The target is UPF0102 protein SAMN04488568_106120, from Alphaproteobacteria.

Target sequence: MTAPRRAAESRGRWAERLAMLWLSCKGYRLLDHRARTAAGEIDLVATRGDYLVFIEVKARRTLTAALESFGERQRRRIIRAASIWRARHRGFEHLHMRYDLFLVAAGRWPQHRRAAWIPETREALDLL

Starting minibinder sequence: VDKEELKEFAVFFLNLIFSEFENGNIDEDEAEELLESLVKILKHPEKNEEFIEEFLEVIREYRQ

Predicted starting complex, target first:
Amino acid sequence: MTAPRRAAESRGRWAERLAMLWLSCKGYRLLDHRARTAAGEIDLVATRGDYLVFIEVKARRTLTAALESFGERQRRRIIRAASIWRARHRGFEHLHMRYDLFLVAAGRWPQHRRAAWIPETREALDLL
Amino acid sequence: VDKEELKEFAVFFLNLIFSEFENGNIDEDEAEELLESLVKILKHPEKNEEFIEEFLEVIREYRQ
Repeated sequence: MTAPRRAAESRGRWAERLAMLWLSCKGYRLLDHRARTAAGEIDLVATRGDYLVFIEVKARRTLTAALESFGERQRRRIIRAASIWRARHRGFEHLHMRYDLFLVAAGRWPQHRRAAWIPETREALDLL
Repeated sequence: VDKEELKEFAVFFLNLIFSEFENGNIDEDEAEELLESLVKILKHPEKNEEFIEEFLEVIREYRQ
């Protein structure tokens, strides 16, 4: 087992733990962690105010690498997975869906970017 | 949680607040609420021991 692979796995696990702790401090209520759906896995699902929030956690050695690892295909999969998650969990139909990014990179403080992406018009129609 | 650990927790929490504020991820009111929360924790660390300890575990892994 190589040190870089083990460090990357550890970085991913603590990044998700940090995200959960920090979101809680910011008044988010955590609903699910590593939620599995037919369209894919969602790192974190939370609610705050009028929003049902789906958070992707990206932990890499650099901020550039974290952003580059988060492509359009993954964004579309998360949007589809979020729709499935909401359909399976009663009581959240009235909330606005929001897609956030939680970024962790070496030598930088974590960033929680709210509303980091939105469905394209075609994607939103397909999910209805 | 001893005195050095509490300092470690407080410094990390403060830096998170400042970073989030500088990057526009929270506004002044949100930063104030977080600062007030930190003060409440620091005034009564014995009532927040599990939270502080879990946070410290994450801090220590962050440094790895």

All structures and binding effects described here are predicted by computation, and none has been measured.

## Mutant 1: Phe13 and Leu34

The first mutant changes binder phenylalanine 13 to methionine and leucine 34 to glutamate. Both original residues rest on target Trp22 and Cys25, and Leu34 also reaches target Lys26. The predicted grip on the target loosens, so the starting design is retained. Met13 preserves its contacts, but Glu34 leaves Trp22 and Cys25 while forming a salt bridge with Lys26, and binder Glu20 and Asn25 lose their hydrogen bonds to the target. The new charge pair probably cannot repay these losses.

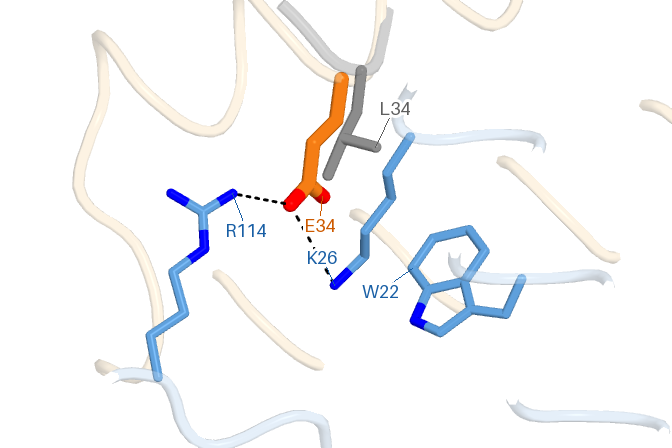
Leucine 34 to glutamate, with the old side chain in gray overlaid on the new pose, the new one in orange, and target Trp22, Lys26 and Arg114 in blue. Here and below, any dashes link polar atoms that lie close in one sampled model; a bond that most other predictions lack is treated as absent in the text.

## Mutant 2: Phe12, Asn25 and Leu34

This mutant changes phenylalanine 12 to tyrosine, asparagine 25 to glutamine and leucine 34 to methionine. On the target, the phenylalanine touches Trp109, the asparagine His112 and Arg114, and the leucine Trp22, Cys25 and Lys26. The binder is predicted to stick far worse than the best design so far and is discarded. It cannot be placed reliably, so contacts offer no explanation.

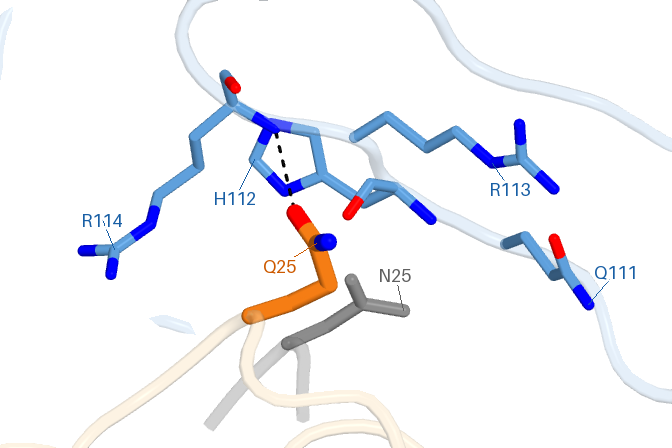
Asparagine 25 to glutamine, with target Gln111, His112, Arg113 and Arg114.

## Mutant 3: Asn25

The sole mutation is asparagine 25 to glutamate, in the binder loop that lies against target His112 and hydrogen-bonds through its backbone to Arg114. This mutant roughly matches the best design so far in predicted binding and is not adopted. Glu25 keeps those interactions, touches target Arg113 and adds a hydrogen bond to the Arg114 backbone. Glutamate appears well tolerated, although its extra contacts bring no evident benefit.

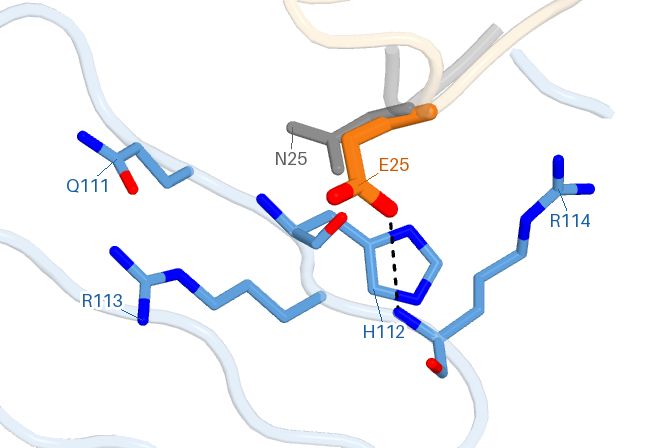
Asparagine 25 to glutamate, beside target His112, Arg113 and Arg114.

## Mutant 4: Glu20 and Asn25

Here glutamate 20 changes to histidine and asparagine 25, next to target His112, to tyrosine. From the binder's first helix, Glu20 forms a salt bridge with target Lys26 and hydrogen bonds with Trp22 and the His112 backbone. All told, the mutant is predicted to bind far more weakly and is dropped. No dependable arrangement emerges. Losing the carboxylate is a plausible cause, but the bulky tyrosine may contribute.

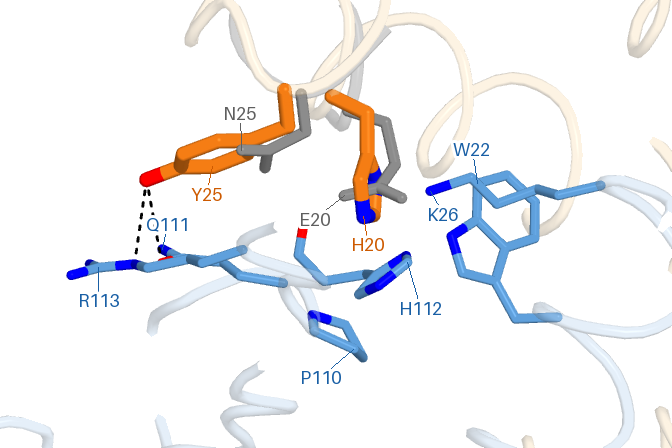
Glutamate 20 to histidine and asparagine 25 to tyrosine, with target Trp22, Lys26 and His112.

## Mutant 5: Phe12 and Asn25

This mutant changes phenylalanine 12 to tryptophan and asparagine 25 to glutamine, enlarging residues that touch target Trp109 and His112, respectively. Its modelled grip loosens, and neither mutation is kept. Both contacts survive, Gln25 reaches target Arg113 and binder Tyr62 meets target Val104, but binder Phe55 leaves target Leu21. The larger ring may displace the binder's third helix, although its effect is not isolated.

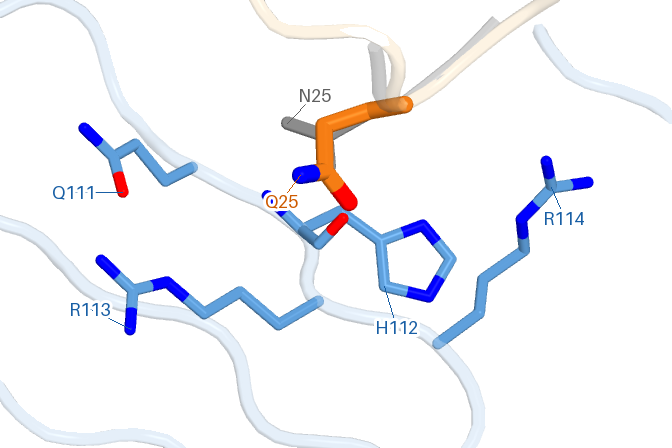
Asparagine 25 to glutamine, near target His112, Arg113 and Arg114.

## Mutant 6: Glu20

Changing glutamate 20 to alanine removes the side chain that engages target Trp22, Lys26 and His112. The resulting binder is expected to stick far worse than the best design so far and is set aside. Its position on the target becomes uncertain. This design seems to depend on a carboxylate at that site, where it can both accept hydrogen bonds and balance the lysine's charge.

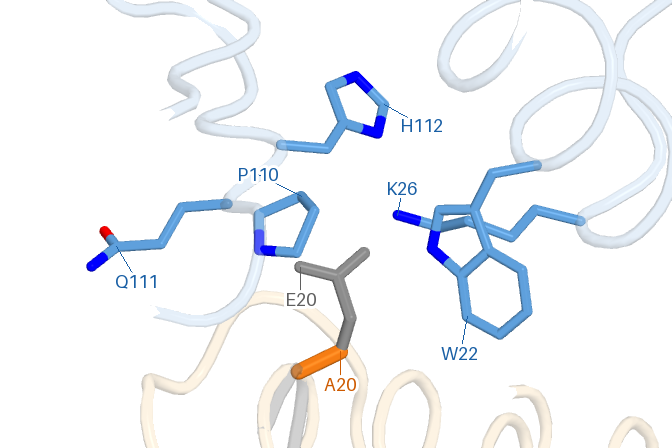
Glutamate 20 to alanine, superimposed on the earlier design's pose, with target Trp22, Lys26 and His112.

## Mutant 7: Glu30

The next mutation, glutamate 30 to leucine, replaces a residue of the second helix that forms salt bridges with target Arg48 and Arg114. The mutant falls far below the best design so far in computed binding and is not retained. No reliable complex is obtained. Leucine cannot pair with arginine, which suggests that this basic patch needs an acidic partner.

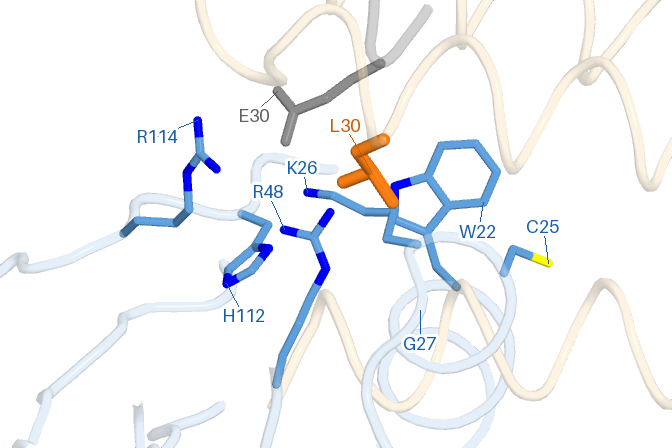
Glutamate 30 to leucine, superimposed on the earlier design's pose, with target Lys26, Arg48 and Arg114.

## Mutant 8: Glu4, Leu16 and Ser19

In the first helix, glutamate 4 changes to phenylalanine, leucine 16 to phenylalanine and serine 19 to glutamate. Glu4 has no lasting contact, Leu16 sits against target Trp22 and Pro110, and Ser19 touches target Trp109. Overall, predicted binding is much weaker, and the mutations are dropped. Phe4 remains unengaged and Glu19 stays on Trp109, while Phe16 trades Pro110 for target Cys25, Lys26 and Trp109. Binder Phe13, Asn15 and Glu20 lose interactions, perhaps because the larger side chains disturb the seating of the helix.

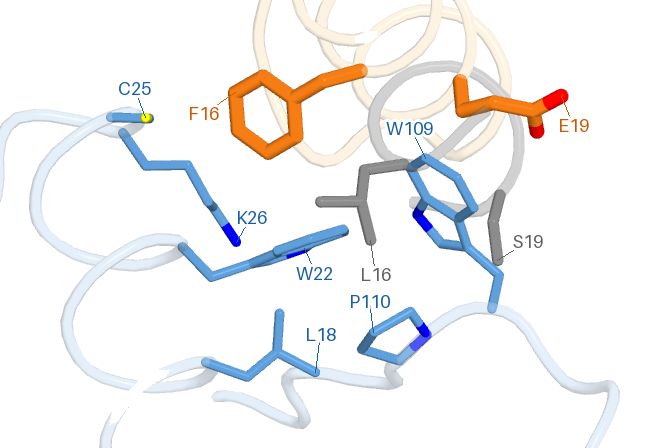
Leucine 16 to phenylalanine and serine 19 to glutamate, with target Trp22, Cys25, Lys26, Trp109 and Pro110.

## Mutant 9: Phe12

This mutant changes phenylalanine 12 to glutamate, replacing the ring that lies on target Trp109. Its predicted grip loosens sharply, leaving the starting design in place. The binder finds no convincing position, probably because a charged, strongly hydrated group is a poor substitute for an aromatic surface against tryptophan.

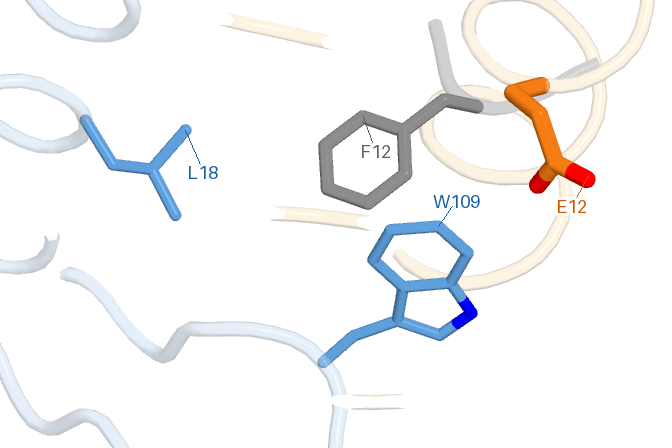
Phenylalanine 12 to glutamate, with target Leu18 and Trp109.

## Mutant 10: Ser19 and Glu30

The mutations are serine 19 to valine, beside target Trp109, and glutamate 30 to aspartate, opposite target Arg48 and Arg114. The binder bearing them is predicted to stick much worse than the best design so far and is discarded. Without a trustworthy complex, the effects of a shorter acid and of a branched residue less suited to a helix cannot be separated.

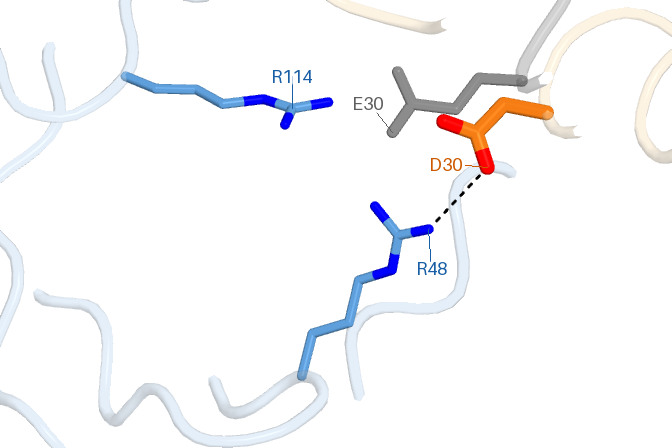
Glutamate 30 to aspartate, with target Arg48 and Arg114.

## Mutant 11: Ile17, Asn25 and Phe51

This mutant changes isoleucine 17 to valine, asparagine 25 to glutamate and phenylalanine 51 to leucine. On the target, the isoleucine grazes Trp22, the asparagine meets His112 and Arg114, and the phenylalanine covers Leu21 and Cys25. The mutant outperforms the best design so far in predicted binding, and all three mutations are carried forward.

Val17 settles against Trp22, and Glu25 again engages target Arg113 and the Arg114 backbone. Leu51 makes only glancing contact, while binder Phe55 extends to Cys25. Since Glu25 alone made little difference, the gain may come from hydrophobic repacking or from the combination.

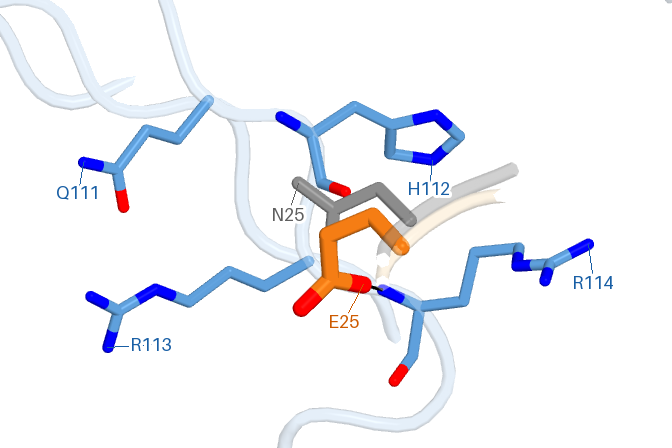
Asparagine 25 to glutamate, alongside target Gln111, His112, Arg113 and Arg114.

## Mutant 12: Leu16, Glu25 and Glu30

Here leucine 16 changes to phenylalanine, glutamate 25 to glycine and glutamate 30 to aspartate. Their respective target partners are Trp22 and Pro110, the stretch from His112 to Arg114, and Arg48 and Arg114. Taken together, the mutations greatly weaken computed binding and are not kept. Phe16 and Asp30 retain their partners, but Gly25 only brushes the target. A more flexible loop with less contact may be responsible, although the other mutations also appeared in earlier mutants that fared badly.

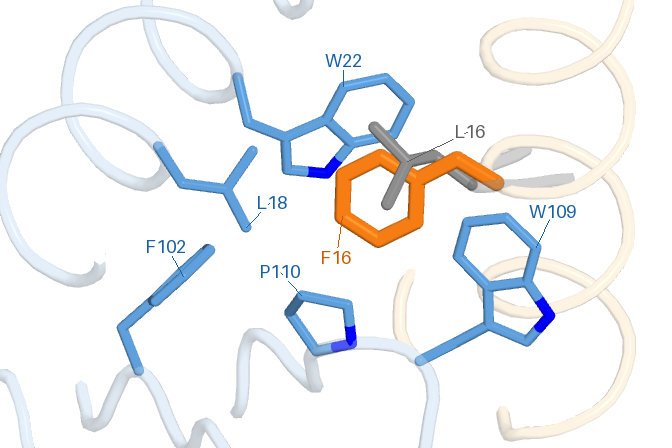
Leucine 16 to phenylalanine, among target Leu18, Trp22, Trp109 and Pro110.

## Mutant 13: Asn15 and Leu16

This mutant changes asparagine 15 to lysine, beside target Trp109, and leucine 16 to tyrosine, against target Trp22 and Pro110. Its modelled grip slackens greatly, and it is set aside. The placement is too uncertain to reveal contacts. Tyrosine may be too large or polar for the leucine's site, but the lysine could also be at fault.

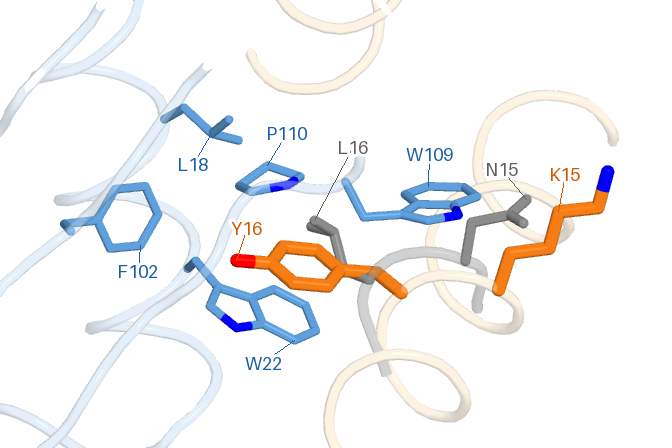
Leucine 16 to tyrosine and asparagine 15 to lysine, with target Trp22, Trp109 and Pro110.

## Mutant 14: Phe13

The single mutation phenylalanine 13 to asparagine replaces a ring that contacts target Trp22 and Cys25. This binder is expected to adhere far worse than the best design so far and is dropped. Asn13 reaches only Trp22, while binder Glu20, Glu25 and Glu30 lose interactions with target Lys26, His112 and Arg48, respectively. Hydrophobic bulk here may help hold the polar contacts in register.

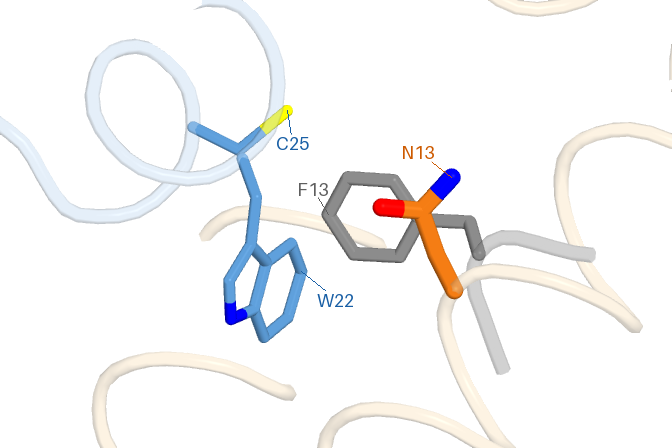
Phenylalanine 13 to asparagine, with target Trp22 and Cys25.

## Mutant 15: Phe12

This mutant changes phenylalanine 12 to aspartate, where the ring now touches both Leu18 and Trp109 of the target. It trails the best design so far by a wide margin in predicted binding and is not adopted. Asp12 retains only Trp109. The binder's third helix gains some contacts, but its Phe55 leaves target Leu21 and Cys25, and its Tyr62 leaves target Trp14. As with glutamate, an acid seems ill suited to this nonpolar surface.

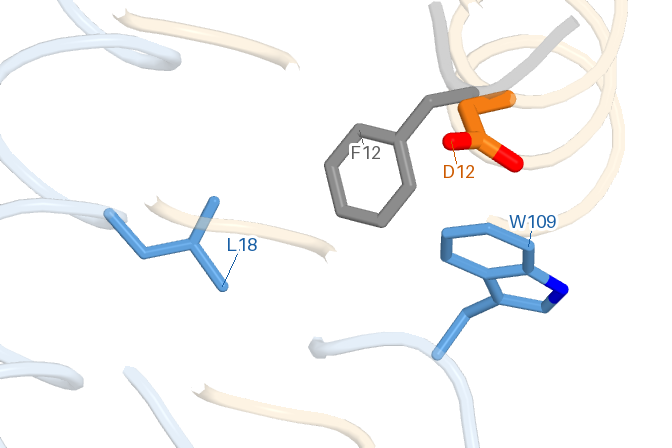
Phenylalanine 12 to aspartate, with target Leu18 and Trp109.

## Mutant 16: Glu36 and Glu54

The mutations are glutamate 36 to lysine and glutamate 54 to alanine. Glu36, in the second helix, has no persistent target contact, whereas Glu54, in the third, rests on target Leu21. All told, the mutant is predicted to bind more strongly, and both mutations are carried forward. The contacts are unchanged and do not explain the gain. Alanine may suit the helix and the nonpolar neighbour better, or the altered charge may help.

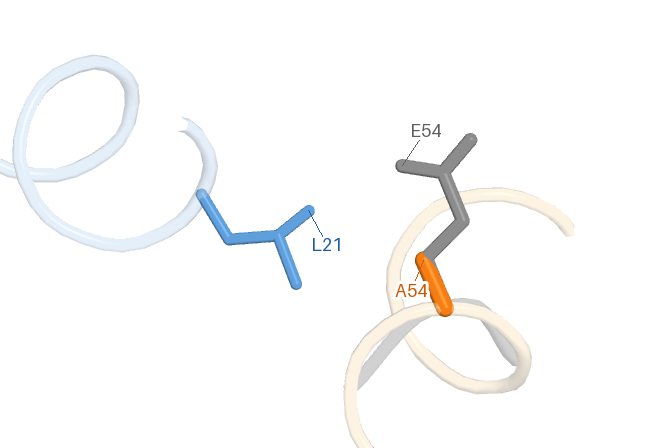
Glutamate 54 to alanine, beside target Leu21.

## Mutant 17: Glu20

The mutation glutamate 20 to alanine recurs, now in a binder carrying the changes from mutants 11 and 16. Here Glu20 hydrogen-bonds to target Trp22 and pairs with target Lys26. The predicted grip tightens, and the mutation is kept.

Ala20 scarcely reaches Trp22. Instead, binder Glu25 leaves target Arg113 and takes up the salt bridge to Lys26 and hydrogen bonds to Trp22 and the target's His112 backbone. This probably explains the contrast with mutant 6, whose Asn25 could not supply a replacement charge. The site appears to need a carboxylate, which either position can deliver, and removing one of two nearby acids may relieve repulsion.

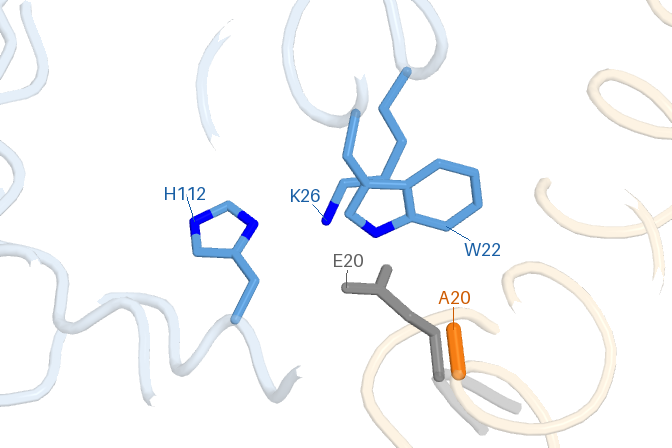
Glutamate 20 to alanine, with target Trp22, Lys26 and His112.

## Mutant 18: Leu16

Changing leucine 16 to alanine shortens a side chain nestled among target Trp22, Trp109 and Pro110. This binder is predicted to stick far worse than the best design so far and is discarded. Ala16 touches only Trp22, probably leaving a gap between the target's helix and loop that leucine fills.

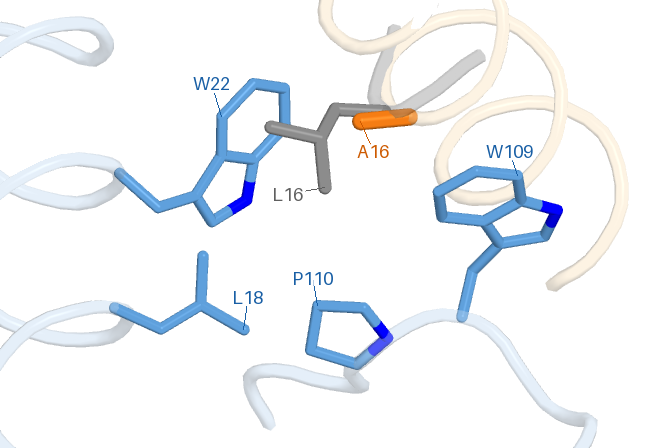
Leucine 16 to alanine, with target Leu18, Trp22, Trp109 and Pro110.

## The final design and the target's preferences

The best design overall is mutant 17, whose interface is modelled with confidence and whose predicted binding far exceeds that of the starting design. Its new residues are Val17, Ala20, Glu25, Lys36, Leu51 and Ala54.

Final sequence: VDKEELKEFAVFFLNLVFSAFENGEIDEDEAEELLKSLVKILKHPEKNEELIEAFLEVIREYRQ

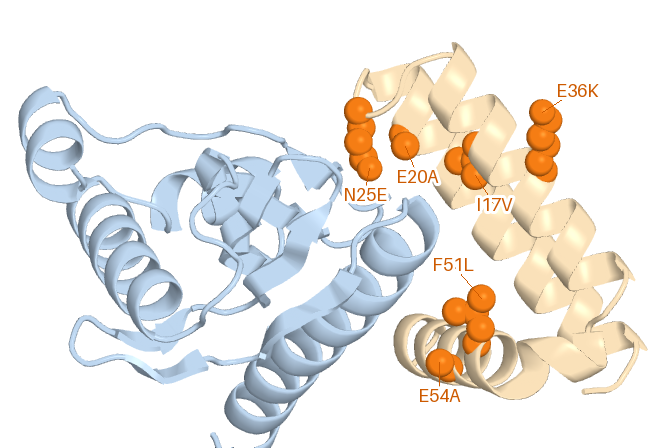
The final complex, with the target in pale blue, the binder in pale orange and the side chains that differ from the start as orange spheres.

The predictions favor a hydrophobic face on the binder's first helix, with Phe12 against target Leu18 and Trp109, Phe13 against target Cys25, and Leu16 among target Trp22, Trp109 and Pro110. Binder Val17, Leu34, Ala54 and Phe55 extend this surface along the target's helix. Binder Val58, Glu61 and Tyr62 cover the region around target Trp14, although their preferences are untested.

Beside this face, the predictions favor well-placed acids: binder Glu30 for target Arg48 and Arg114, and another glutamate for target Trp22, Lys26 and the His112 backbone, best supplied here from position 25 with alanine at 20. They disfavor leaving either site without an acid, placing an acid at binder position 12, or shrinking Phe13 to asparagine or Leu16 to alanine. Aromatic residues at 16, larger rings at 12, aspartate at 30 and replacements for Leu34 also look unfavorable, though that evidence comes only from combined mutations.